The starting design is a 126-residue nanobody (VHH), modelled against a largely helical surface of an HTH dtxR-type domain-containing protein from the Asgard group. All structures and outcomes here are computed, and none rests on a binding measurement.

Target sequence: MEMTKALEDYLKTIYTIETERGSVGVSDIAETMNVKAPSVTTALQRLRKLGLVDYQPYQEVHLTEKGFRVASKIQERFQVLYDFLLLLGIGDEIANLDACEIEHVAHRETIACLTEFLKFMREGPRMPKWLSCFKEFQESGKFPEQCSGL

Starting design: EVQLQASGGGLVQAGGSLRLSCAASGRNIELYSTAWFRQAPGKEREFVTAIGGFSDRTSYTDSVKGRFTISRDNAKNTVYLEMNSLKPEDTAVYYCATVFGSNIRFSAHPRVFDYWGQGTQVTVSS

Computed backbone of the complex, before any changes:
């Protein structure tokens, strides 16, 4: 039994709620994903069979150790895309929607390269001047004079 | 590696104010989400407030809303916590922590954060 994109979205949602609130109910998932409770319970039984969640009817949902590791990896891919879109100046709402869609269709190699780009920015010892220059260019439509020597 | 130094704690009377600082010795604090946690004696470490990387997005636990304000000074590579109208129940060791990136659904769980500062003691007397 393989993970579908729909099941990945459920697992990611469970991860987000558990890490934010400490507990996860069927109603929390249904509200967050804008779906009906029977759809949530069906997905939870599929995830349980994959060994990713501990779930009993009418009880709280918990990630297994395996489920936490899988969800963390999936969330990391979304986060890379989301952070990249914000870096370009895209607003929170659109960045969230687009990161979700791109995550589902992007090849592994694309995500890997973006991950390396963000890691490069993370580990750099100074604020990237080119980023400041890019943001100024976006605002004015003109290449800033102080950036000509880059 | 980001190194964090939390400071500004002290003893203050109820109703008073303090300003905590979380100074980073690494660079790019603008690119990091930063949170304050606190731990009272005998209690688990709890989320207080956070400011997101790349953005001015902030979040606050209910008990501090309206009294505490988080801010970031990118020039000084420092995050501040302004604490006003302090109460005895605010007494705790306060910790700052960071993680790279921005998150619109900012998580307040301690396991999310990669780098932690040493704590600074805040004591509010009645």
């Amino acid at each position: 039994m393989e993970m579908t994109k729909a099941l990945e979205d459920y697992l990611k949602t469970i991860y987000t709620i558990e890490t934010e609130r400490g507990s996860v109910g069927v109603s929390d998932i249904a509200e967050t994903m804008n779906v009906k409770a029977p759809s949530v319970t069906t997905a939870l039984q599929r995830l349980r069979k994959l060994g990713l969640v501990d779930y009993q009817p009418y009880q709280e949902v918990h990630l297994t150790e395996k489920g936490f590791r899988v969800a963390s990896k999936i969330q990391e891919r979304f986060q890379v895309l989301y952070d990249f879109l914000l870096l370009l100046g895209i607003g929170d709402e659109i960045a969230n929607l687009d990161a979700c869609e791109i995550e589902h269709v992007a090849h592994r190699e694309t995500i890997a390269c973006l991950t390396e780009f963000l890691k490069f920015m993370r580990e750099g010892p100074r604020m990237p001047k080119w980023l400041s220059c890019f943001k100024e260019f976006q605002e004015s439509g003109k290449f800033p004079e102080q950036c000509s020597g880059l | 590696e980001v190194q964090l130094q939390a400071s500004g704690g002290g003893l203050v009377q109820a109703g008073g104010s303090l300003r905590l600082s979380c100074a980073a010795s690494g660079r790019n604090i603008e690119l990091y989400s930063t949170a304050w946690f606190r731990q009272a004696p005998g209690k688990e470490r709890e989320f207080v407030t956070a400011i997101g990387g790349f953005s001015d997005r902030t979040s606050y636990t209910d008990s501090v809303k309206g009294r505490f304000t988080i801010s970031r000074d990118n020039a000084k590579n420092t995050v501040y916590l302004e604490m006003n109208s302090l109460k005895p129940e605010d007494t705790a060791v306060y910790y700052c922590a960071t993680v790279f990136g921005s998150n619109i659904r900012f998580s307040a769980h301690p396991r999310v954060f990669d780098y932690w500062g040493q704590g600074t003691q805040v004591t509010v007397s009645s």

Numbering is sequential along each chain and follows no antibody scheme. In the binder's CDR3, Phe100 lies against target Leu118 and Arg122, and Asp114 forms a salt bridge with that arginine. Binder Ser102, Asn103 and Arg105 supply hydrogen bonds to target Gln79, Asp83 and Asn96, while binder His109 and Arg111 rest on target Thr19 and Phe68, respectively. In CDR2, Phe54 covers target Asp83 and Leu87, and Arg57 pairs with target Asp92. From CDR1, Glu30 meets target Met127.

Round 1 combines I104V and D114G in CDR3, and binding is predicted to deteriorate. Binder Ile104 has no stable target contact, whereas Asp114 pairs with target Arg122. Glycine removes that charge and loosens the backbone, which may be why the variant cannot be placed reliably, although the two mutations are not separated.

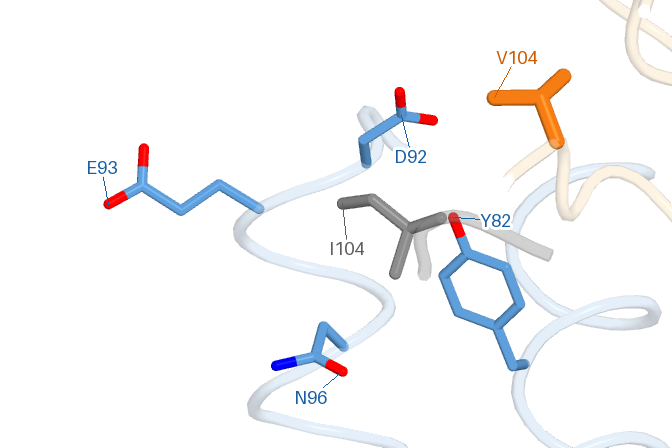
I104V, with the variant laid onto the earlier pose, showing the old side chain in gray, the new one in orange and target Tyr82, Asp92, Glu93 and Asn96 in blue. Each close-up shows one of several predicted models, with close polar atoms joined by dashes; a bond that most other predictions lack is treated as absent in the text.

If we introduce F100Q in round 2, predicted binding holds about steady. Glutamine keeps the phenylalanine's contact with target Arg122 but loses Leu118. Meanwhile, binder Leu31 gains packing and a backbone hydrogen bond with target Arg122, and binder Asn103 reaches target Tyr82, perhaps offsetting the loss. The mutation is not kept.

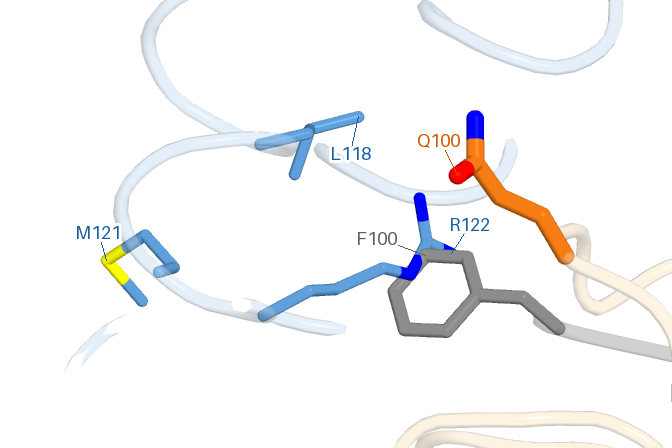
F100Q beside target Leu118, Met121 and Arg122.

Round 3 looks at L31F in CDR1 with S107L in CDR3, and the prediction is little change in binding. Binder Leu31 only grazes target Met121 and Leu131, while phenylalanine settles against both and Met127. Binder Leu107 loses the serine's faint contact with target Thr19, and binder Phe106 and His109 pick up target Tyr15 and Phe68. The added nonpolar contact brings no evident net benefit, and neither mutation is retained.

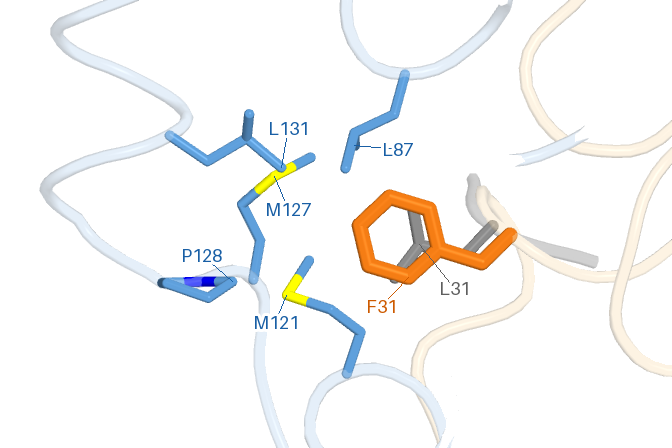
L31F among target Leu87, Met121, Met127, Pro128 and Leu131.

If the binder takes on S102D and R111N in round 4, its predicted engagement is roughly preserved. Binder Asp102 keeps the backbone hydrogen bonds to target Gln79 and Asp83 and adds contact with Leu86, and binder Asn111 still lies on target Phe68. Binder Arg57 and His109 also gain contacts with target Tyr82 and Phe68. Survival of the original contacts may explain the tolerance. The starting design remains the best design so far.

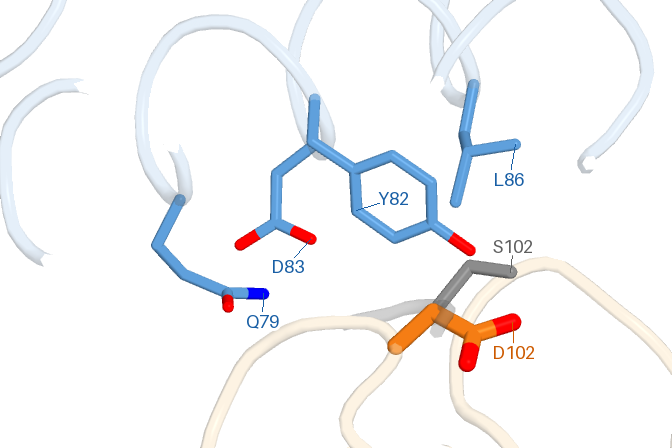
S102D with target Gln79, Tyr82, Asp83 and Leu86.

As for L31P and I104L in round 5, the variant is expected to bind more loosely. It has no dependable pose, although binder Leu31 meets the target only lightly and Ile104 has no regular partner. Proline restricts the backbone and might distort CDR1, but an effect of Leu104 cannot be excluded.

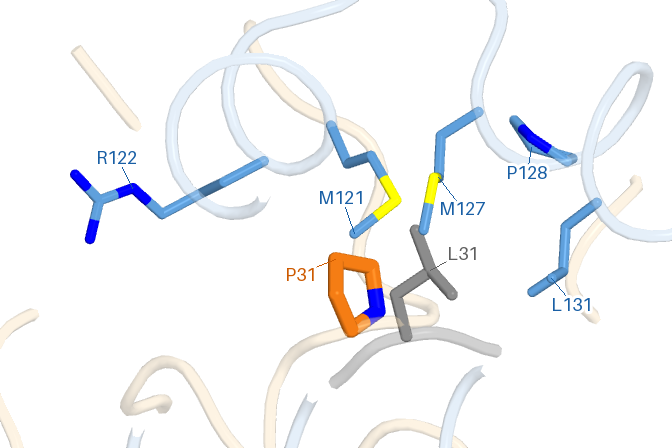
L31P near target Met121, Arg122, Met127, Pro128 and Leu131.

In round 6, F106Y with A108V appears to improve modelled binding. Neither original CDR3 residue contacts the target consistently. Binder Tyr106 now brushes target Thr19, Val108 forms a backbone-to-backbone hydrogen bond with that threonine, and binder Arg111 gains a salt bridge to target Glu65. Branched valine favors an extended backbone and may position the loop for this bond, though the tyrosine could contribute. Both mutations are carried forward.

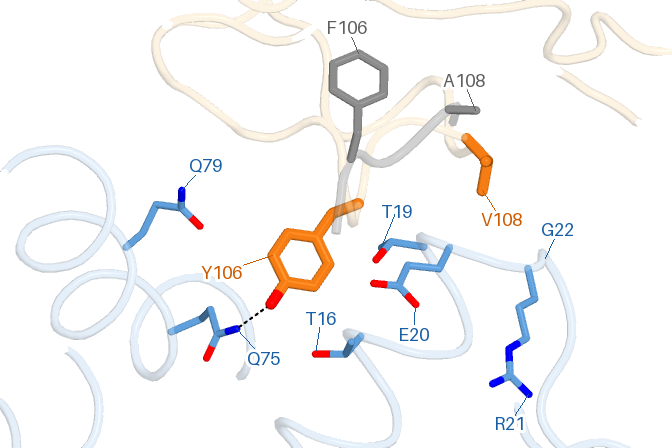
A108V and F106Y with target Thr16, Thr19, Glu20, Arg21, Gly22, Gln75 and Gln79.

For the R27L and F100L variant of round 7, predicted binding deteriorates sharply, and no reliable pose emerges. In the best design so far, CDR1 Arg27 hydrogen-bonds to the backbone of target Arg122 and lies against Glu123, while binder Phe100 covers target Met121 and Arg122. Leucine offers neither the arginine's hydrogen-bond donors nor the ring's broad face. The earlier tolerance of F100Q points toward the loss of Arg27, but that involves a different side chain and background.

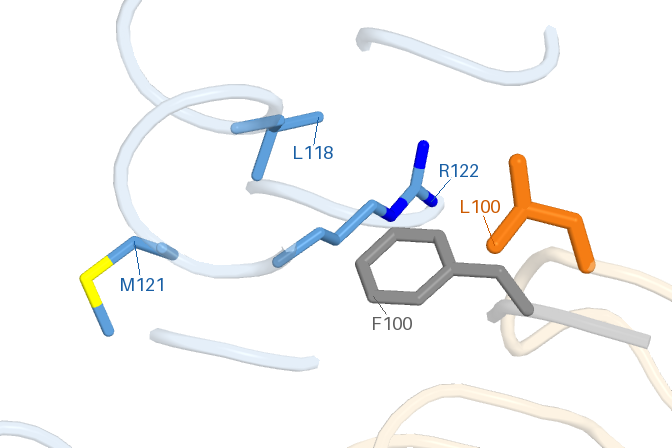
F100L beside target Leu118, Met121 and Arg122.

If we introduce R105W in round 8, we see looser predicted binding and an uncertain placement. Binder Arg105 leans on target Glu20 and hydrogen-bonds to Asn96, with Asp92 nearby. A flexible, positive side chain plausibly suits this acidic neighborhood better than a bulky, neutral indole.

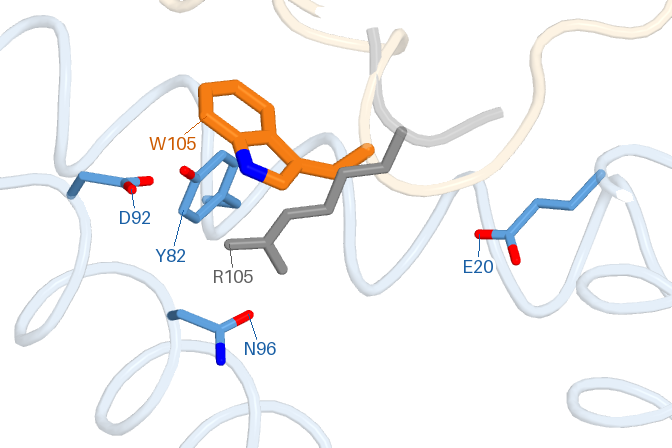
R105W among target Glu20, Tyr82, Asp92 and Asn96.

Round 9 examines R105I with R111V, and the prediction is reduced binding. Binder Ile105 gives up the contacts with target Glu20 and Asn96. Binder Val111 still touches target Glu65 but loses the salt bridge and the contact with Phe68. The backbone bond between binder Val108 and target Thr19 also disappears. Removing positive charges beside acidic residues is a likely cause, although each mutation's share is unknown.

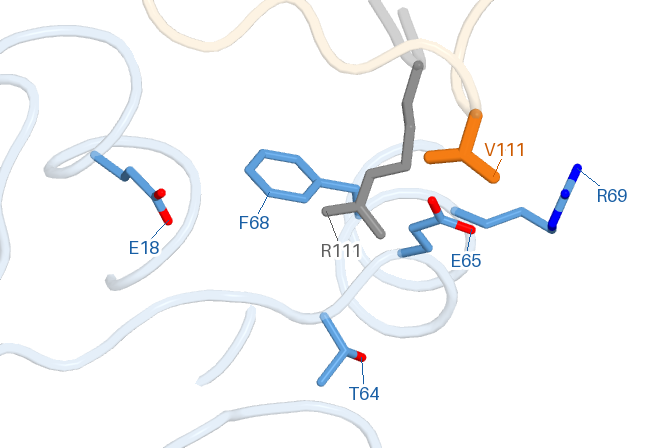
R111V with target Glu18, Thr64, Glu65, Phe68 and Arg69.

If the binder takes on S107A and V108A in round 10, its engagement is expected to be impaired. Beforehand, binder Ser107 skims target Thr19 and Val108 bonds to its backbone; afterward, the pose is too uncertain to assign contacts. Since binder Tyr106 remains, the result fits a role for the valine, but S107A prevents a clean attribution. The round 6 design remains the best design so far.

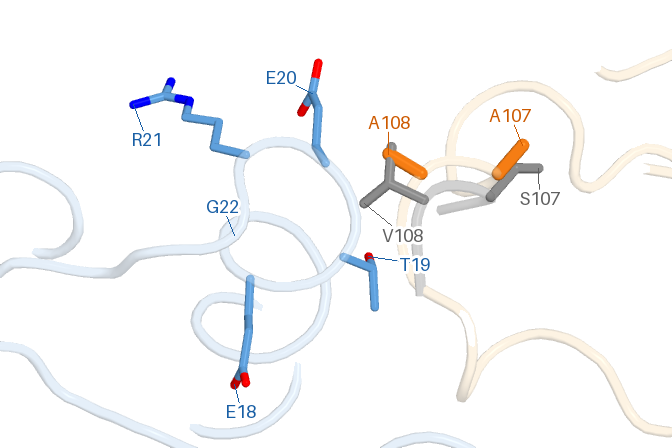
V108A and S107A along target Glu18 through Gly22.

As for Y32W in CDR1 and I104G in CDR3, the round 11 variant is predicted to bind more tightly. Tryptophan lies against target Arg122, which the tyrosine scarcely reaches, and a larger aromatic face generally suits arginine. Binder position 104 has no stable contact before or after, so any effect of glycine is probably on loop shape. Binder Asn28 trades contact with target Met127 for a backbone bond to Pro125, and binder Leu31 leaves target Met121. Binder Arg27 also approaches the like charge of target Arg122. Both mutations are kept, with the credit unresolved.

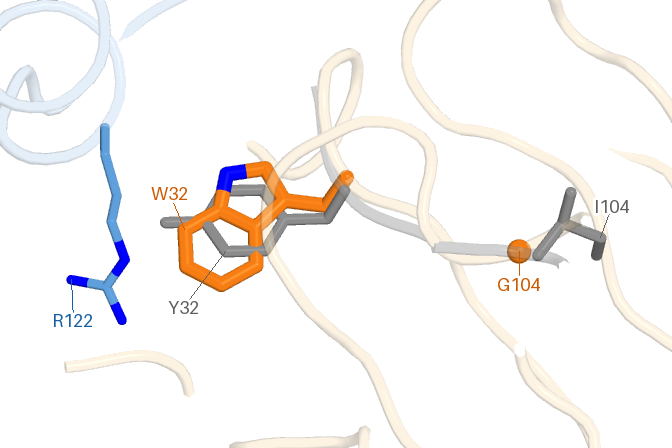
I104G and Y32W, shown with target Arg122.

In round 12, H109S appears to improve computed binding and is adopted. Binder His109 hydrogen-bonds to target Glu18 and lies against both Glu18 and Thr19, whereas serine keeps only Thr19. Binder Ser107 moves onto that threonine, and binder Val112 leaves target Phe68. These contacts do not readily explain the gain, though a smaller residue may let the loop sit more comfortably.

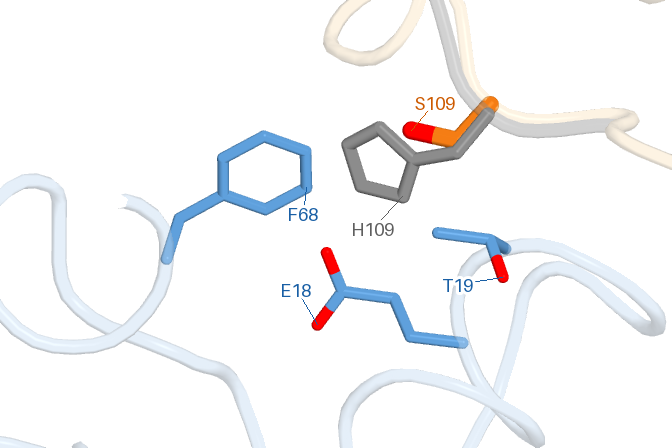
H109S beside target Glu18, Thr19 and Phe68.

For the T34V and N103R variant of round 13, binding is predicted to improve, and both are carried forward. Position 34 in CDR1 has no lasting target contact as either residue. Binder Arg103 rests on target Gln79 as the asparagine does, and binder Ser107 eases away from target Thr19. No new contact accounts for the improvement, and neither mutation is isolated.

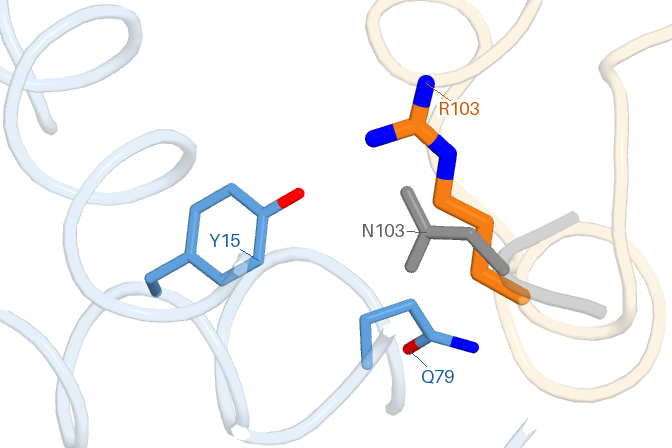
N103R with target Tyr15 and Gln79.

If we introduce S107H in round 14, the result is looser predicted binding. Histidine makes fuller contact with target Thr19 than serine does, but binder Ser102 loses its hydrogen bond to target Gln79. The ring may shift CDR3 at the expense of that bond. Bulk alone is a doubtful explanation, since leucine is tolerated here alongside L31F in the starting background.

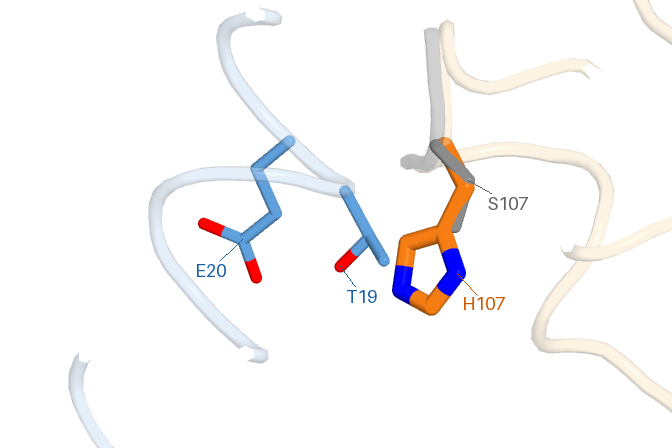
S107H beside target Thr19 and Glu20.

In round 15, W32Y with S102A appears to impair modelled binding. The restored binder Tyr32 again only grazes target Arg122. Binder Ala102 keeps the backbone bond to target Asp83 but, lacking a hydroxyl, loses the side-chain bonds to Gln79 and Asp83. Either loss could matter, and both mutations are discarded.

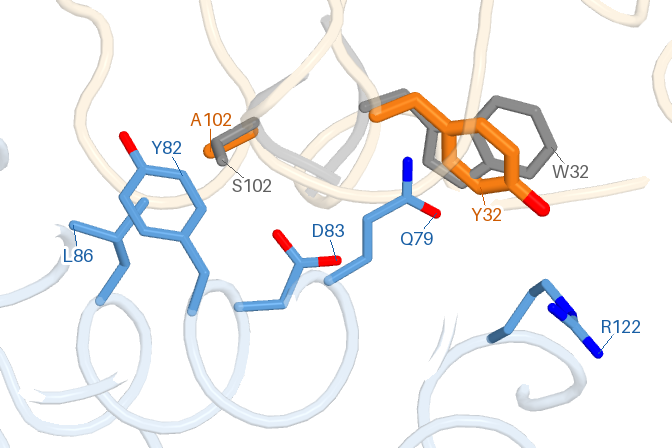
S102A and W32Y with target Gln79, Tyr82, Asp83, Leu86 and Arg122.

The best design overall is that of round 13, carrying Y32W, T34V, N103R, I104G, F106Y, A108V and H109S. It has a confidently modelled interface and is predicted to bind far better than the starting design.

Final design: EVQLQASGGGLVQAGGSLRLSCAASGRNIELWSVAWFRQAPGKEREFVTAIGGFSDRTSYTDSVKGRFTISRDNAKNTVYLEMNSLKPEDTAVYYCATVFGSRGRYSVSPRVFDYWGQGTQVTVSS

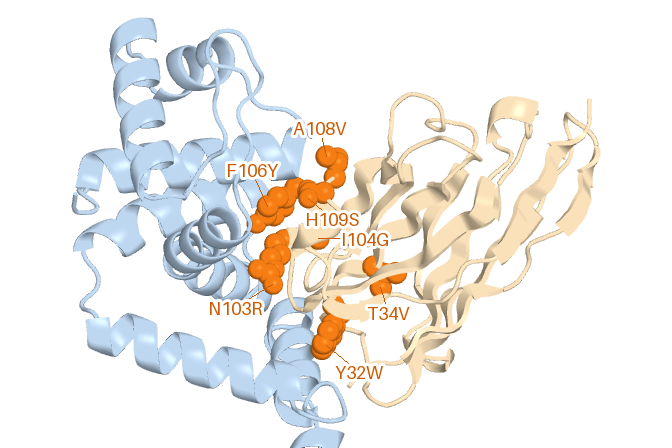
The final complex, with the target in pale blue, the binder in pale orange and side chains that differ from the start as orange spheres.

The predictions favor a binder that covers target Leu118, Met121, Arg122 and Met127 with broad or nonpolar side chains, here Leu31, Trp32 and Phe100, although glutamine is tolerated at 100 in the starting background. Binder Arg27 adds a bond to the target backbone there, and binder Phe54 covers target Leu86 and Leu87. The acidic patches suit arginine: binder Arg57 and Arg105 pair with target Asp92, and binder Arg111 with target Glu18. Binder position 102 suits a small polar residue that can bond to target Gln79 and Asp83. Around target Thr19, the favored binder loop has serine at 107 and 109, flanking a Val108 that pairs backbone to backbone.

The predictions disfavor hydrophobic replacements for binder Arg105 and histidine at 107. On the weaker evidence of paired mutations, they also discourage proline at 31, alanine at 102 or 108, valine at 111, and removal of Arg27 or Asp114. Extra contact alone is a poor guide, since larger side chains can touch more of this target without improving predicted binding.